Interface variants of a nanobody designed against ribosomal protein S16

The target was 30S ribosomal protein S16 from Streptococcus.

Target sequence: MIEIHYLDAYKQERIQTFENKDAAILAFAGCLTLPDYYPVTSITQDGQALDYKGTIGDLYRYLQTLD

Starting nanobody, numbered sequentially along the chain: EVQLVESGGGVVQPGGSLRLSCAASGFTVSTNFMYWYRQAAGIERELIASISPNGNTLYVDSVKGRFTISRDNSENTMYLQMNSLRAEDTGLYYCAKLRSLRPGRQAPVTPENLVWGQGTLVTVSS

A model of the two together, with the target as the first chain:
């Protein structure tokens, strides 16, 4: 399971979940619209913290580098 | 079953120190976002500190420099070291973790979406 923590425009921490990386990639390629500039505070894959530093806008590319 | 048990509360003088513990079972502290909240009489619970899976910590301004959040993965326990305590720090202290979400969901990190311990009372009094 993929868990993404980010800050919205009001600095409120929010979580978006996905079944796996493929579901997340598909969602960011299509229907899921989050502002690109929202900072990502954490990503975990099956409970393991990933070393991602950036915003929502770079996630699509980053997720494709995962196994 | 997810459980959180706080301990270490007590009565201390202003300027004193306490270390609170949050013993966790049913999940792994080091792979979860963990939070400390406090509740003074007559007001809502307020977030005071958090720690992320990668070890990043956040503090509200009223406790910055005085409180330190940490964890011990071998004991599956989170800690709150409270120094330079003041009368205004009196309250019931809770640890919390975010409730497990089904895949494909979005939620804010708010009290209604957290799993809570029972709380441990801290009284700062001369």
């Amino acid at each position: 399971m993929i868990e993404i923590h980010y800050l919205d425009a009001y600095k409120q921490e929010r979580i978006q979940t996905f079944e796996n990386k493929d579901a997340a990639i598909l969602a960011f390629a299509g229907c899921l619209t989050l502002p690109d500039y929202y900072p990502v505070t954490s990503i975990t894959q099956d409970g393991q913290a990933l070393d991602y530093k950036g915003t929502i806008g770079d996630l699509y590319r980053y997720l494709q580098t995962l196994d | 079953e997810v459980q959180l048990v706080e301990s270490g509360g007590g009565v201390v003088q202003p300027g004193g120190s306490l270390r609170l513990s949050c013993a966790a079972s049913g999940f792994t502290v080091s792979t979860n976002f963990m939070y400390w909240y406090r509740q003074a009489a007559g007001i809502e619970r307020e977030l005071i500190a958090s720690i992320s899976p990668n070890g990043n910590t956040l503090y509200v301004d009223s406790v910055k420099g005085r409180f330190t959040i940490s964890r011990d993965n071998s004991e599956n326990t989170m800690y709150l070291q409270m120094n330079s305590l003041r009368a205004e720090d009196t309250g019931l202290y809770y640890c919390a973790k975010l409730r497990s979400l089904r895949p494909g969901r979005q939620a804010p990190v708010t009290p209604e979406n957290l799993v809570w311990g029972q709380g441990t009372l801290v009284t700062v009094s001369s």

All structures and changes in binding were predictions, with none measured experimentally.

1. R105P was strongly disfavored by the calculation relative to the starting design, which was retained. In CDR3, the backbone of R105 had hydrogen-bonded to target Q16 and T17, whereas the proline variant could not be placed reliably on the target. Proline lacks an amide hydrogen and restricts the backbone, so it may have prevented pairing with this target strand.

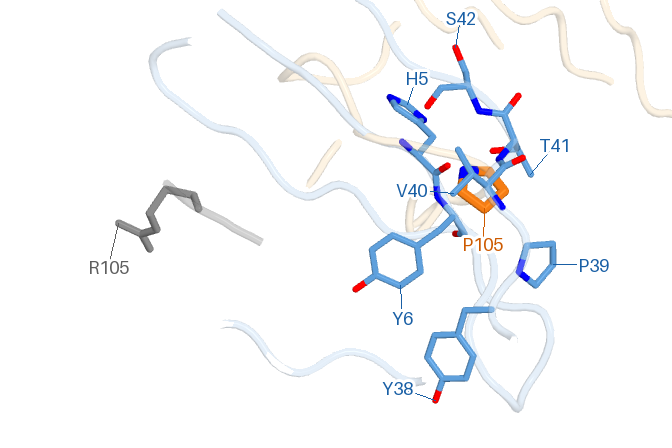
R105P laid onto the earlier pose near target H5, Y6 and Y38 to S42, with the old side chain gray, the new one orange and target residues blue. Dashes in these pictures mark polar contacts in a single prediction; only those that persist from model to model count as bonds in the text.

2. F33Y+S52Y was predicted to improve binding and became the best design so far. In CDR1, Y33 preserved the packing against target H5 and S42 and added a hydrogen bond to S42. In CDR2, where S52 had made no lasting contact, Y52 hydrogen-bonded to target E13 and lay against E13, T41 and S42. Binder Y35 also gained packing with target E13, and binder N54 a bond to the target T41 backbone. Tyrosine, combining a broad ring with a hydroxyl, appeared to suit this polar surface, although neither edit could be credited alone.

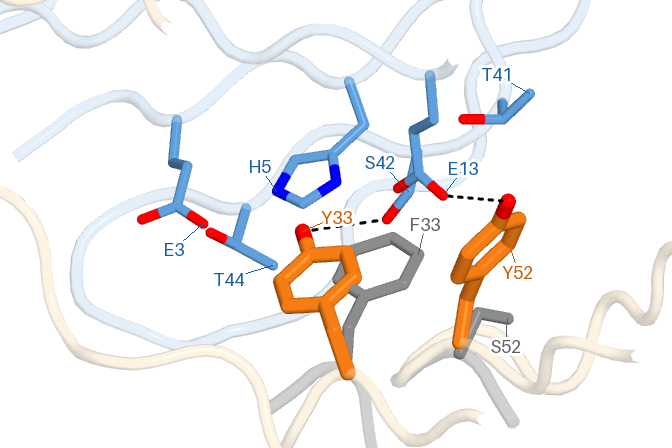
F33Y+S52Y with target H5, E13, T41 and S42.

3. N54V+G104S came out far behind the best design so far in the prediction. No dependable binding arrangement emerged. Previously, binder N54 had bonded to the backbone of target T41, and binder G104 had paired with target T17. Valine has no polar side-chain group, and serine adopts fewer backbone conformations than glycine, so either edit could have been responsible.

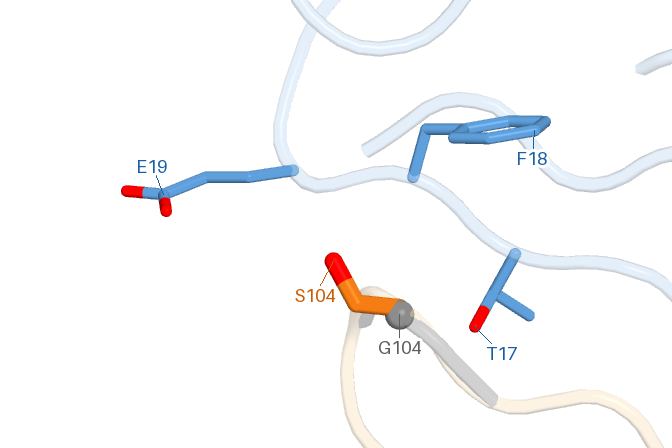
G104S beside target T17, F18 and E19.

4. G104L, made alone, was predicted to be severely damaging. The glycine had formed backbone hydrogen bonds with target T17, but with leucine the position of the nanobody became uncertain. This part of CDR3 probably needed the small size or flexibility of glycine to approach the strand.

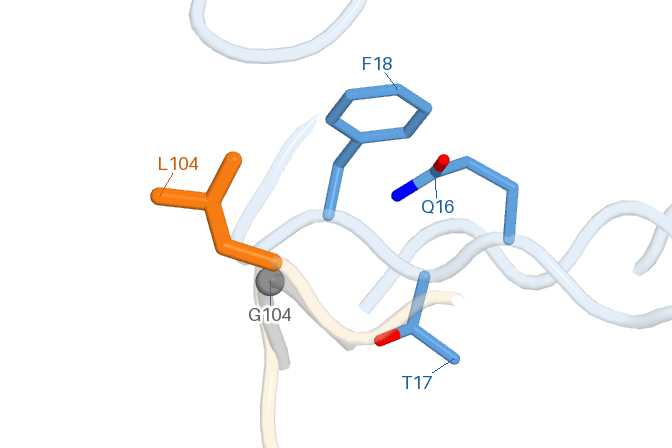
G104L beside target Q16, T17 and F18.

5. The V109D variant was expected to be a much weaker binder. In CDR3, V109 had made backbone hydrogen bonds to target Q12 and E13 while resting against E13 and I15; the variant yielded no credible complex. Aspartate would put a negative charge beside an acidic and a hydrophobic target residue, a likely mismatch with both.

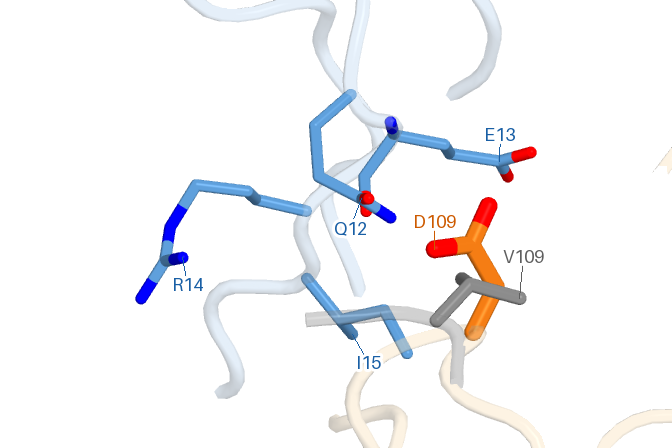
V109D overlaid on the earlier pose, with target Q12 to I15.

6. R105Q+Q106T was predicted to impair binding. Binder Q105 kept the backbone bonds to target Q16 and T17. Binder Q106, however, had hydrogen-bonded to target Y6 and Q16, and T106 bonded to the target I15 backbone instead. Elsewhere, binder Y35 lost target E13 and binder Y52 lost target S42, although binder T31 gained contact with target G47. The shorter reach of threonine was a plausible cause, but its effect was not isolated.

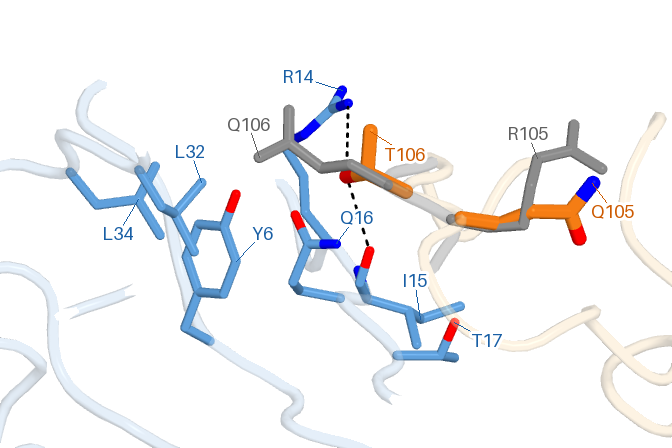
R105Q+Q106T with target Y6 and R14 to T17.

7. The calculation disfavored Y33F+N56Y. Binder F33 still sat against target H5 and S42 but lacked the hydroxyl to bond with S42. In CDR2, N56 had only grazed target T41, and Y56 found no consistent partner. Packing between binder Y35 and target E13 also disappeared. The pair seemed to give up useful contacts with no return from the added ring.

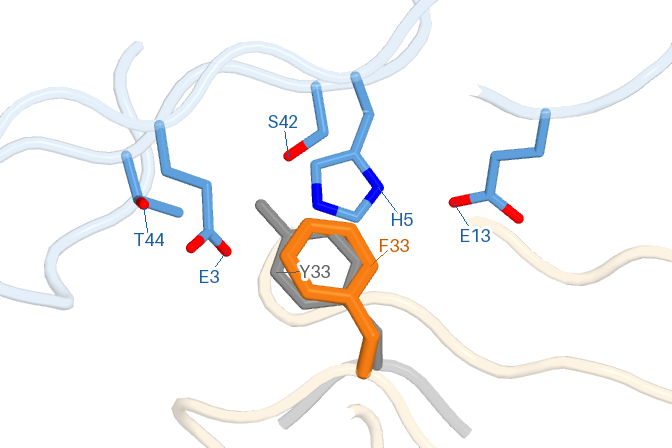
Y33F among target H5, E13, S42 and T44.

8. Q106G+A107Y was predicted to impair binding greatly. The bound geometry could not be established. Glycine removed the binder side chain that had reached target Y6 and Q16, while tyrosine added bulk where binder A107 had paired with the backbone of target I15. Lost hydrogen bonds, a looser loop and crowding could not be distinguished from this variant alone.

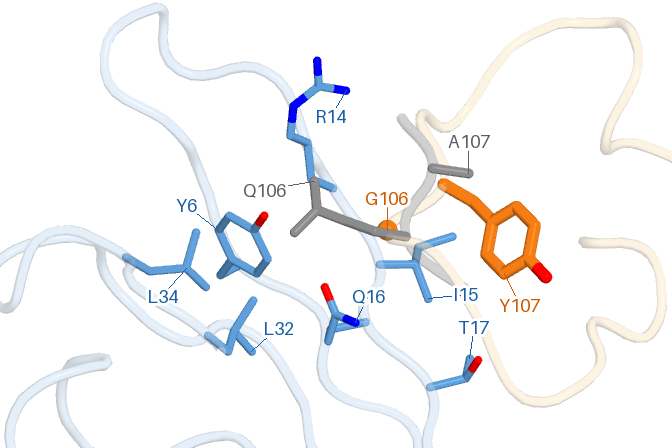
Q106G+A107Y with target Y6, I15, Q16 and T17.

9. P103W+R105G fell far behind in the prediction and gave no trustworthy complex. Binder P103 had nestled against target M1, F18 and E19, and the backbone of binder R105 had bonded to target Q16 and T17. Removing a proline and introducing a glycine may have loosened CDR3, and the tryptophan may also have been too large.

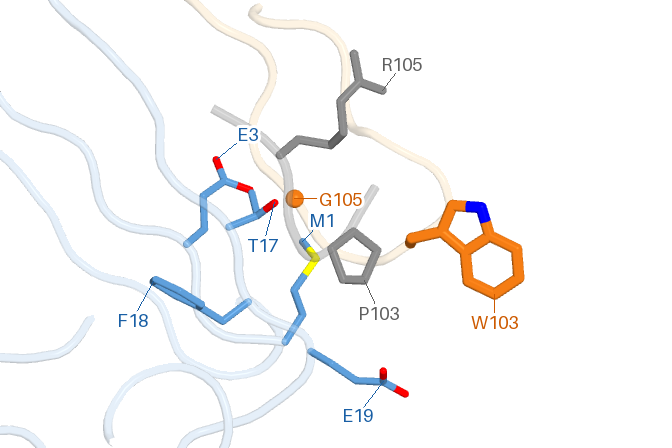
P103W+R105G superimposed on the earlier pose, with target M1 and T17 to E19.

10. R102K+A107Y was predicted to be advantageous, and both CDR3 edits were carried forward. K102 retained the backbone bond to target T17. Binder Y107 kept its backbone pairing with target I15 and added packing against I15 and T17. Binder Y33 gained contact with target T44, while binder Q106 and P108 lost some packing. Covering the hydrophobic target I15 with a ring offered a reasonable explanation, though lysine may have contributed. The result also suggested that Q106G, alone or in combination, had been the liability in variant 8.

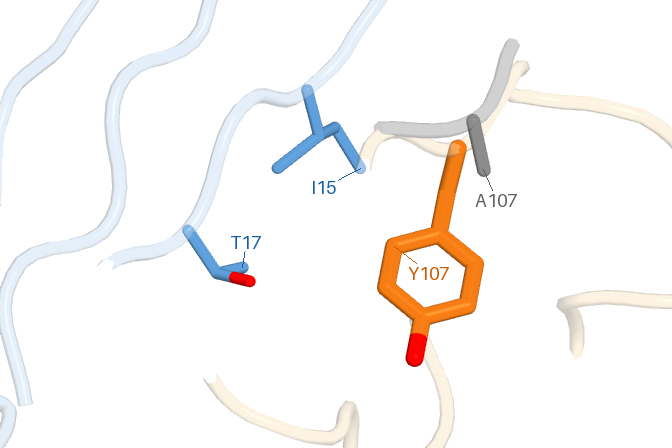
A107Y with target I15 and T17.

11. Y52P+P103R was strongly disfavored by the calculation against the new best design so far. The nanobody had no well-defined placement. Proline removed the binder ring and hydroxyl that had engaged target E13, T41 and S42, while a flexible, charged arginine replaced the compact proline beside target M1 and E19. Disruption of either patch could have accounted for the outcome.

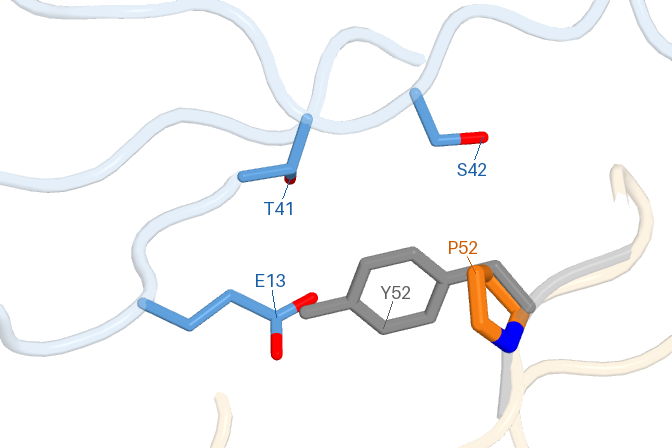
Y52P laid onto the earlier pose, with target E13, T41 and S42.

12. With Y33F+Q106P, the nanobody was expected to be a far weaker binder. Its contacts could not be assigned reliably. The edits removed the groups through which binder Y33 had hydrogen-bonded to target S42, and binder Q106 to target Y6, R14 and Q16. Proline may additionally have distorted the stretch of CDR3 running along the target strand.

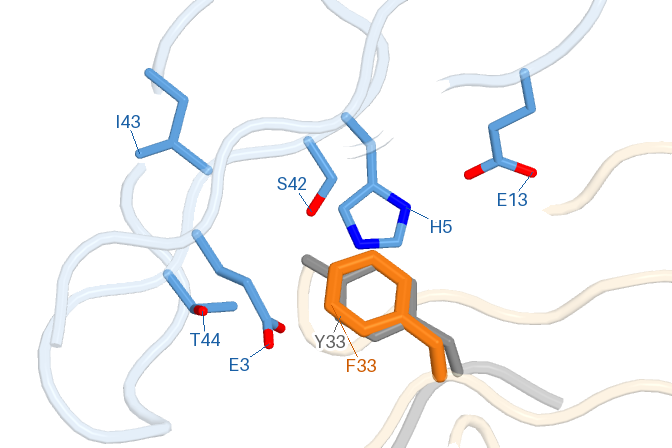
Y33F near target H5 and S42 to T44.

13. Y33I+Y52F was predicted to be highly damaging. Binder I33 still touched target H5 but lost S42 and T44. Binder F52 remained against target T41 and S42 but no longer packed with or bonded to E13. Together, the edits suggested that hydrophobic bulk was insufficient on this face, where the tyrosines had supplied both reach and hydrogen bonds.

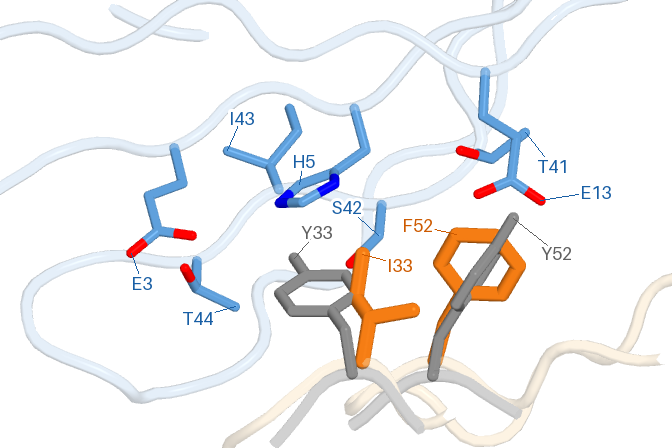
Y33I+Y52F with target H5, E13, T41, S42 and T44.

14. L98F+Q106E came out behind in the prediction. In CDR3, F98 contacted target I15 as leucine had. Binder E106 kept the bond to target Y6 and formed a salt bridge with R14, but lost Q16. Although binder L101 gained contact with target E3, binder Y33 lost its bond to target S42 and its packing with T44, and binder Y35 lost its bond to target E13. These losses apparently outweighed the new charge pair.

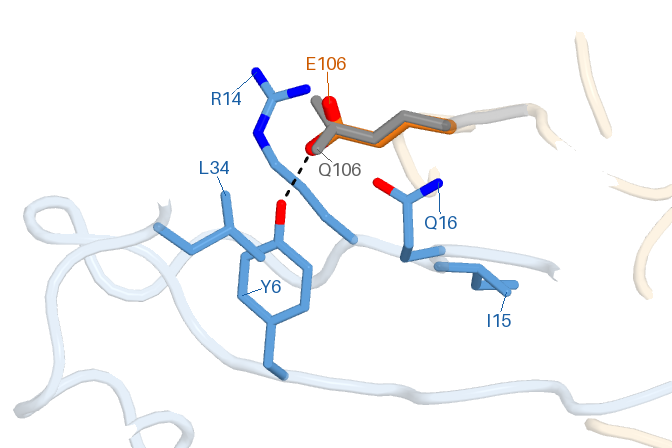
Q106E with target Y6, R14 and Q16.

15. R105L+V109Y was predicted to impair binding sharply. Binder L105 preserved the backbone bonds to target Q16 and T17. By contrast, binder Y109 only brushed target E13, giving up the valine's backbone pairing with E13 and its packing against E13 and I15. The bond from binder Y35 to target E13 was also lost. The contacts pointed to a poor fit of the large ring, without excluding a cost from leucine.

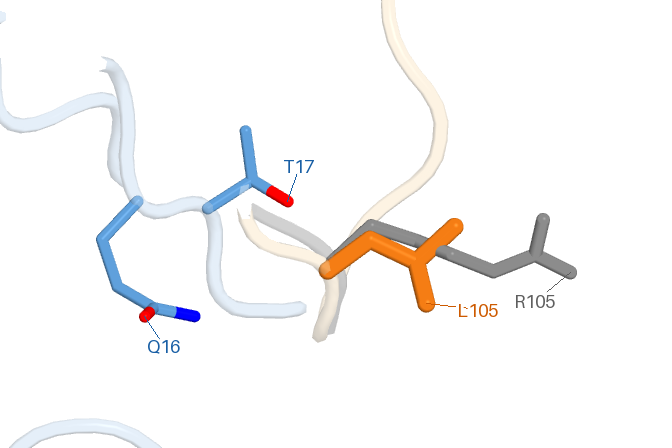
R105L beside target Q16 and T17.

16. The calculation heavily disfavored L98Y. Binder L98 had rested against target I15, and no convincing bound structure was obtained with tyrosine. Since phenylalanine had kept that contact in variant 14, albeit in a disfavored design, the extra length and polarity of the hydroxyl may have been more than this site could accommodate.

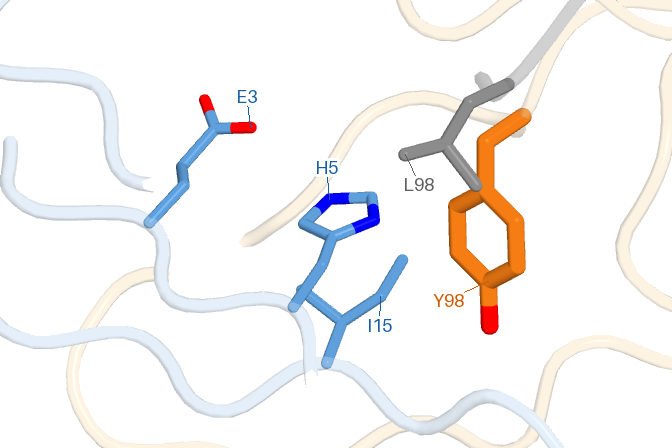
L98Y with target E3, H5 and I15.

17. The P53A+K102R variant was expected to be a weaker binder. In CDR2, P53 had packed against target T44, whereas alanine made only glancing contact with S42, T44 and A49. Restoring binder R102 left the backbone bond to target T17 intact. Loss of the proline's packing and rigidity was the more visible explanation, but the reversal at position 102 could also have mattered.

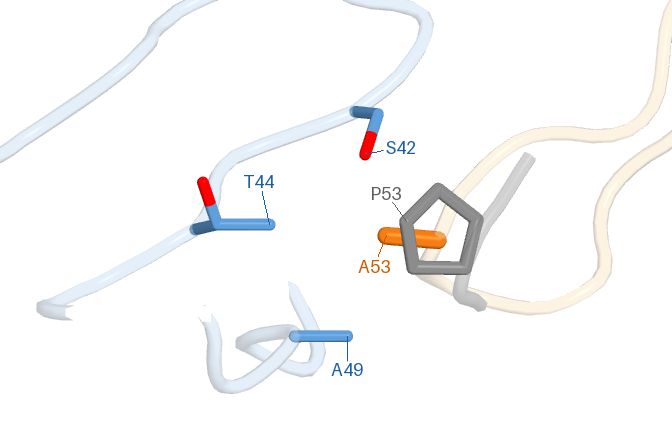
P53A with target S42, T44 and A49.

18. P108T was favored by the calculation and was carried forward. In the best design so far, this CDR3 proline had only skimmed target E13 and R14, whereas threonine packed against Q12. Binder V109 regained a backbone bond to target Q12, and binder Q106 recovered packing with target Q16 while losing its bonds to Y6 and R14. Releasing the proline constraint may have let the loop settle more closely along the strand.

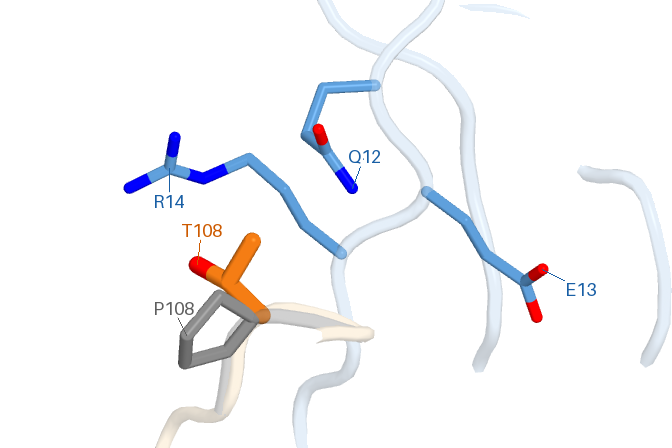
P108T with target Q12, E13 and R14.

19. N54S+L101K was predicted to be very damaging. Binder S54 lost the bond to the target T41 backbone and made only marginal contact with A49. In CDR3, L101 had lain against target I15 and T17; K101 kept I15 and formed a salt bridge with E3, but lost T17. Binder Y33 and P53 both lost their packing with target T44. As in variant 14, a new charge pair seemed unable to offset losses elsewhere.

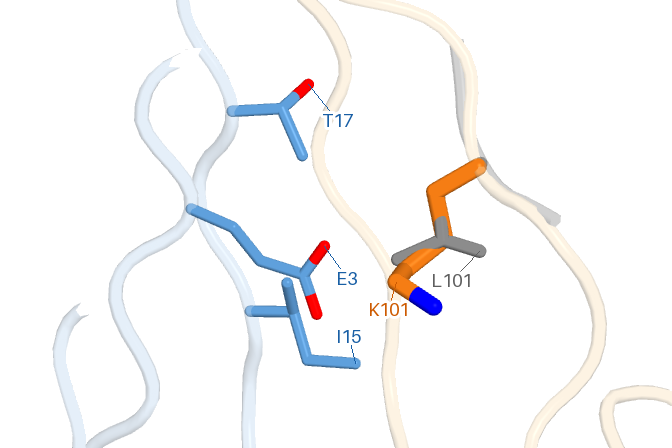
L101K with target E3, I15 and T17.

The best design overall was variant 18, which carried F33Y+S52Y+R102K+A107Y+P108T. It came out far ahead of the starting design in the prediction, and its interface was modelled with moderate confidence.

Final sequence: EVQLVESGGGVVQPGGSLRLSCAASGFTVSTNYMYWYRQAAGIERELIASIYPNGNTLYVDSVKGRFTISRDNSENTMYLQMNSLRAEDTGLYYCAKLRSLKPGRQYTVTPENLVWGQGTLVTVSS

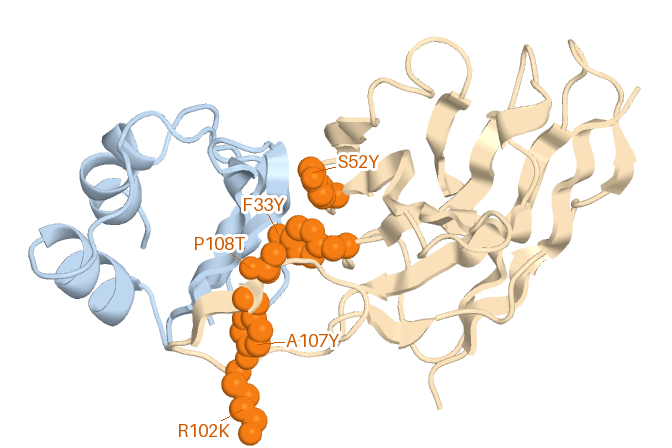
The final complex, with the target pale blue, the binder pale orange and the side chains that differ from the start shown as orange spheres.

Taken together, the predictions favored a binder whose CDR3 backbone paired with the target strand from Q12 to T17, chiefly through binder positions 104, 105, 107 and 109. The preferred loop had glycine at 104, a compact hydrophobic valine at 109 and threonine rather than proline at 108. Binder L98, L101, Y107 and V109 gathered around target I15, while binder P103 met target M1, F18 and E19, and the long, neutral amide of binder Q106 reached target Q16.

On the neighboring polar surface, the predictions favored aromatic side chains able to form hydrogen bonds: binder Y33 against target H5, S42 and T44, and binder Y35 and Y52 around target E13. Binder P53 and N54 supported them at target T44 and T41, respectively. Many of these preferences rested on paired edits and were therefore less certain individually.

The clearest features to avoid, each disfavored as a single edit, were proline at binder position 105, a bulky leucine at 104, aspartate at 109 and tyrosine at 98. The paired edits further argued against removing the hydroxyls at 33 and 52, and against gaining a salt bridge at the expense of existing packing and hydrogen bonds.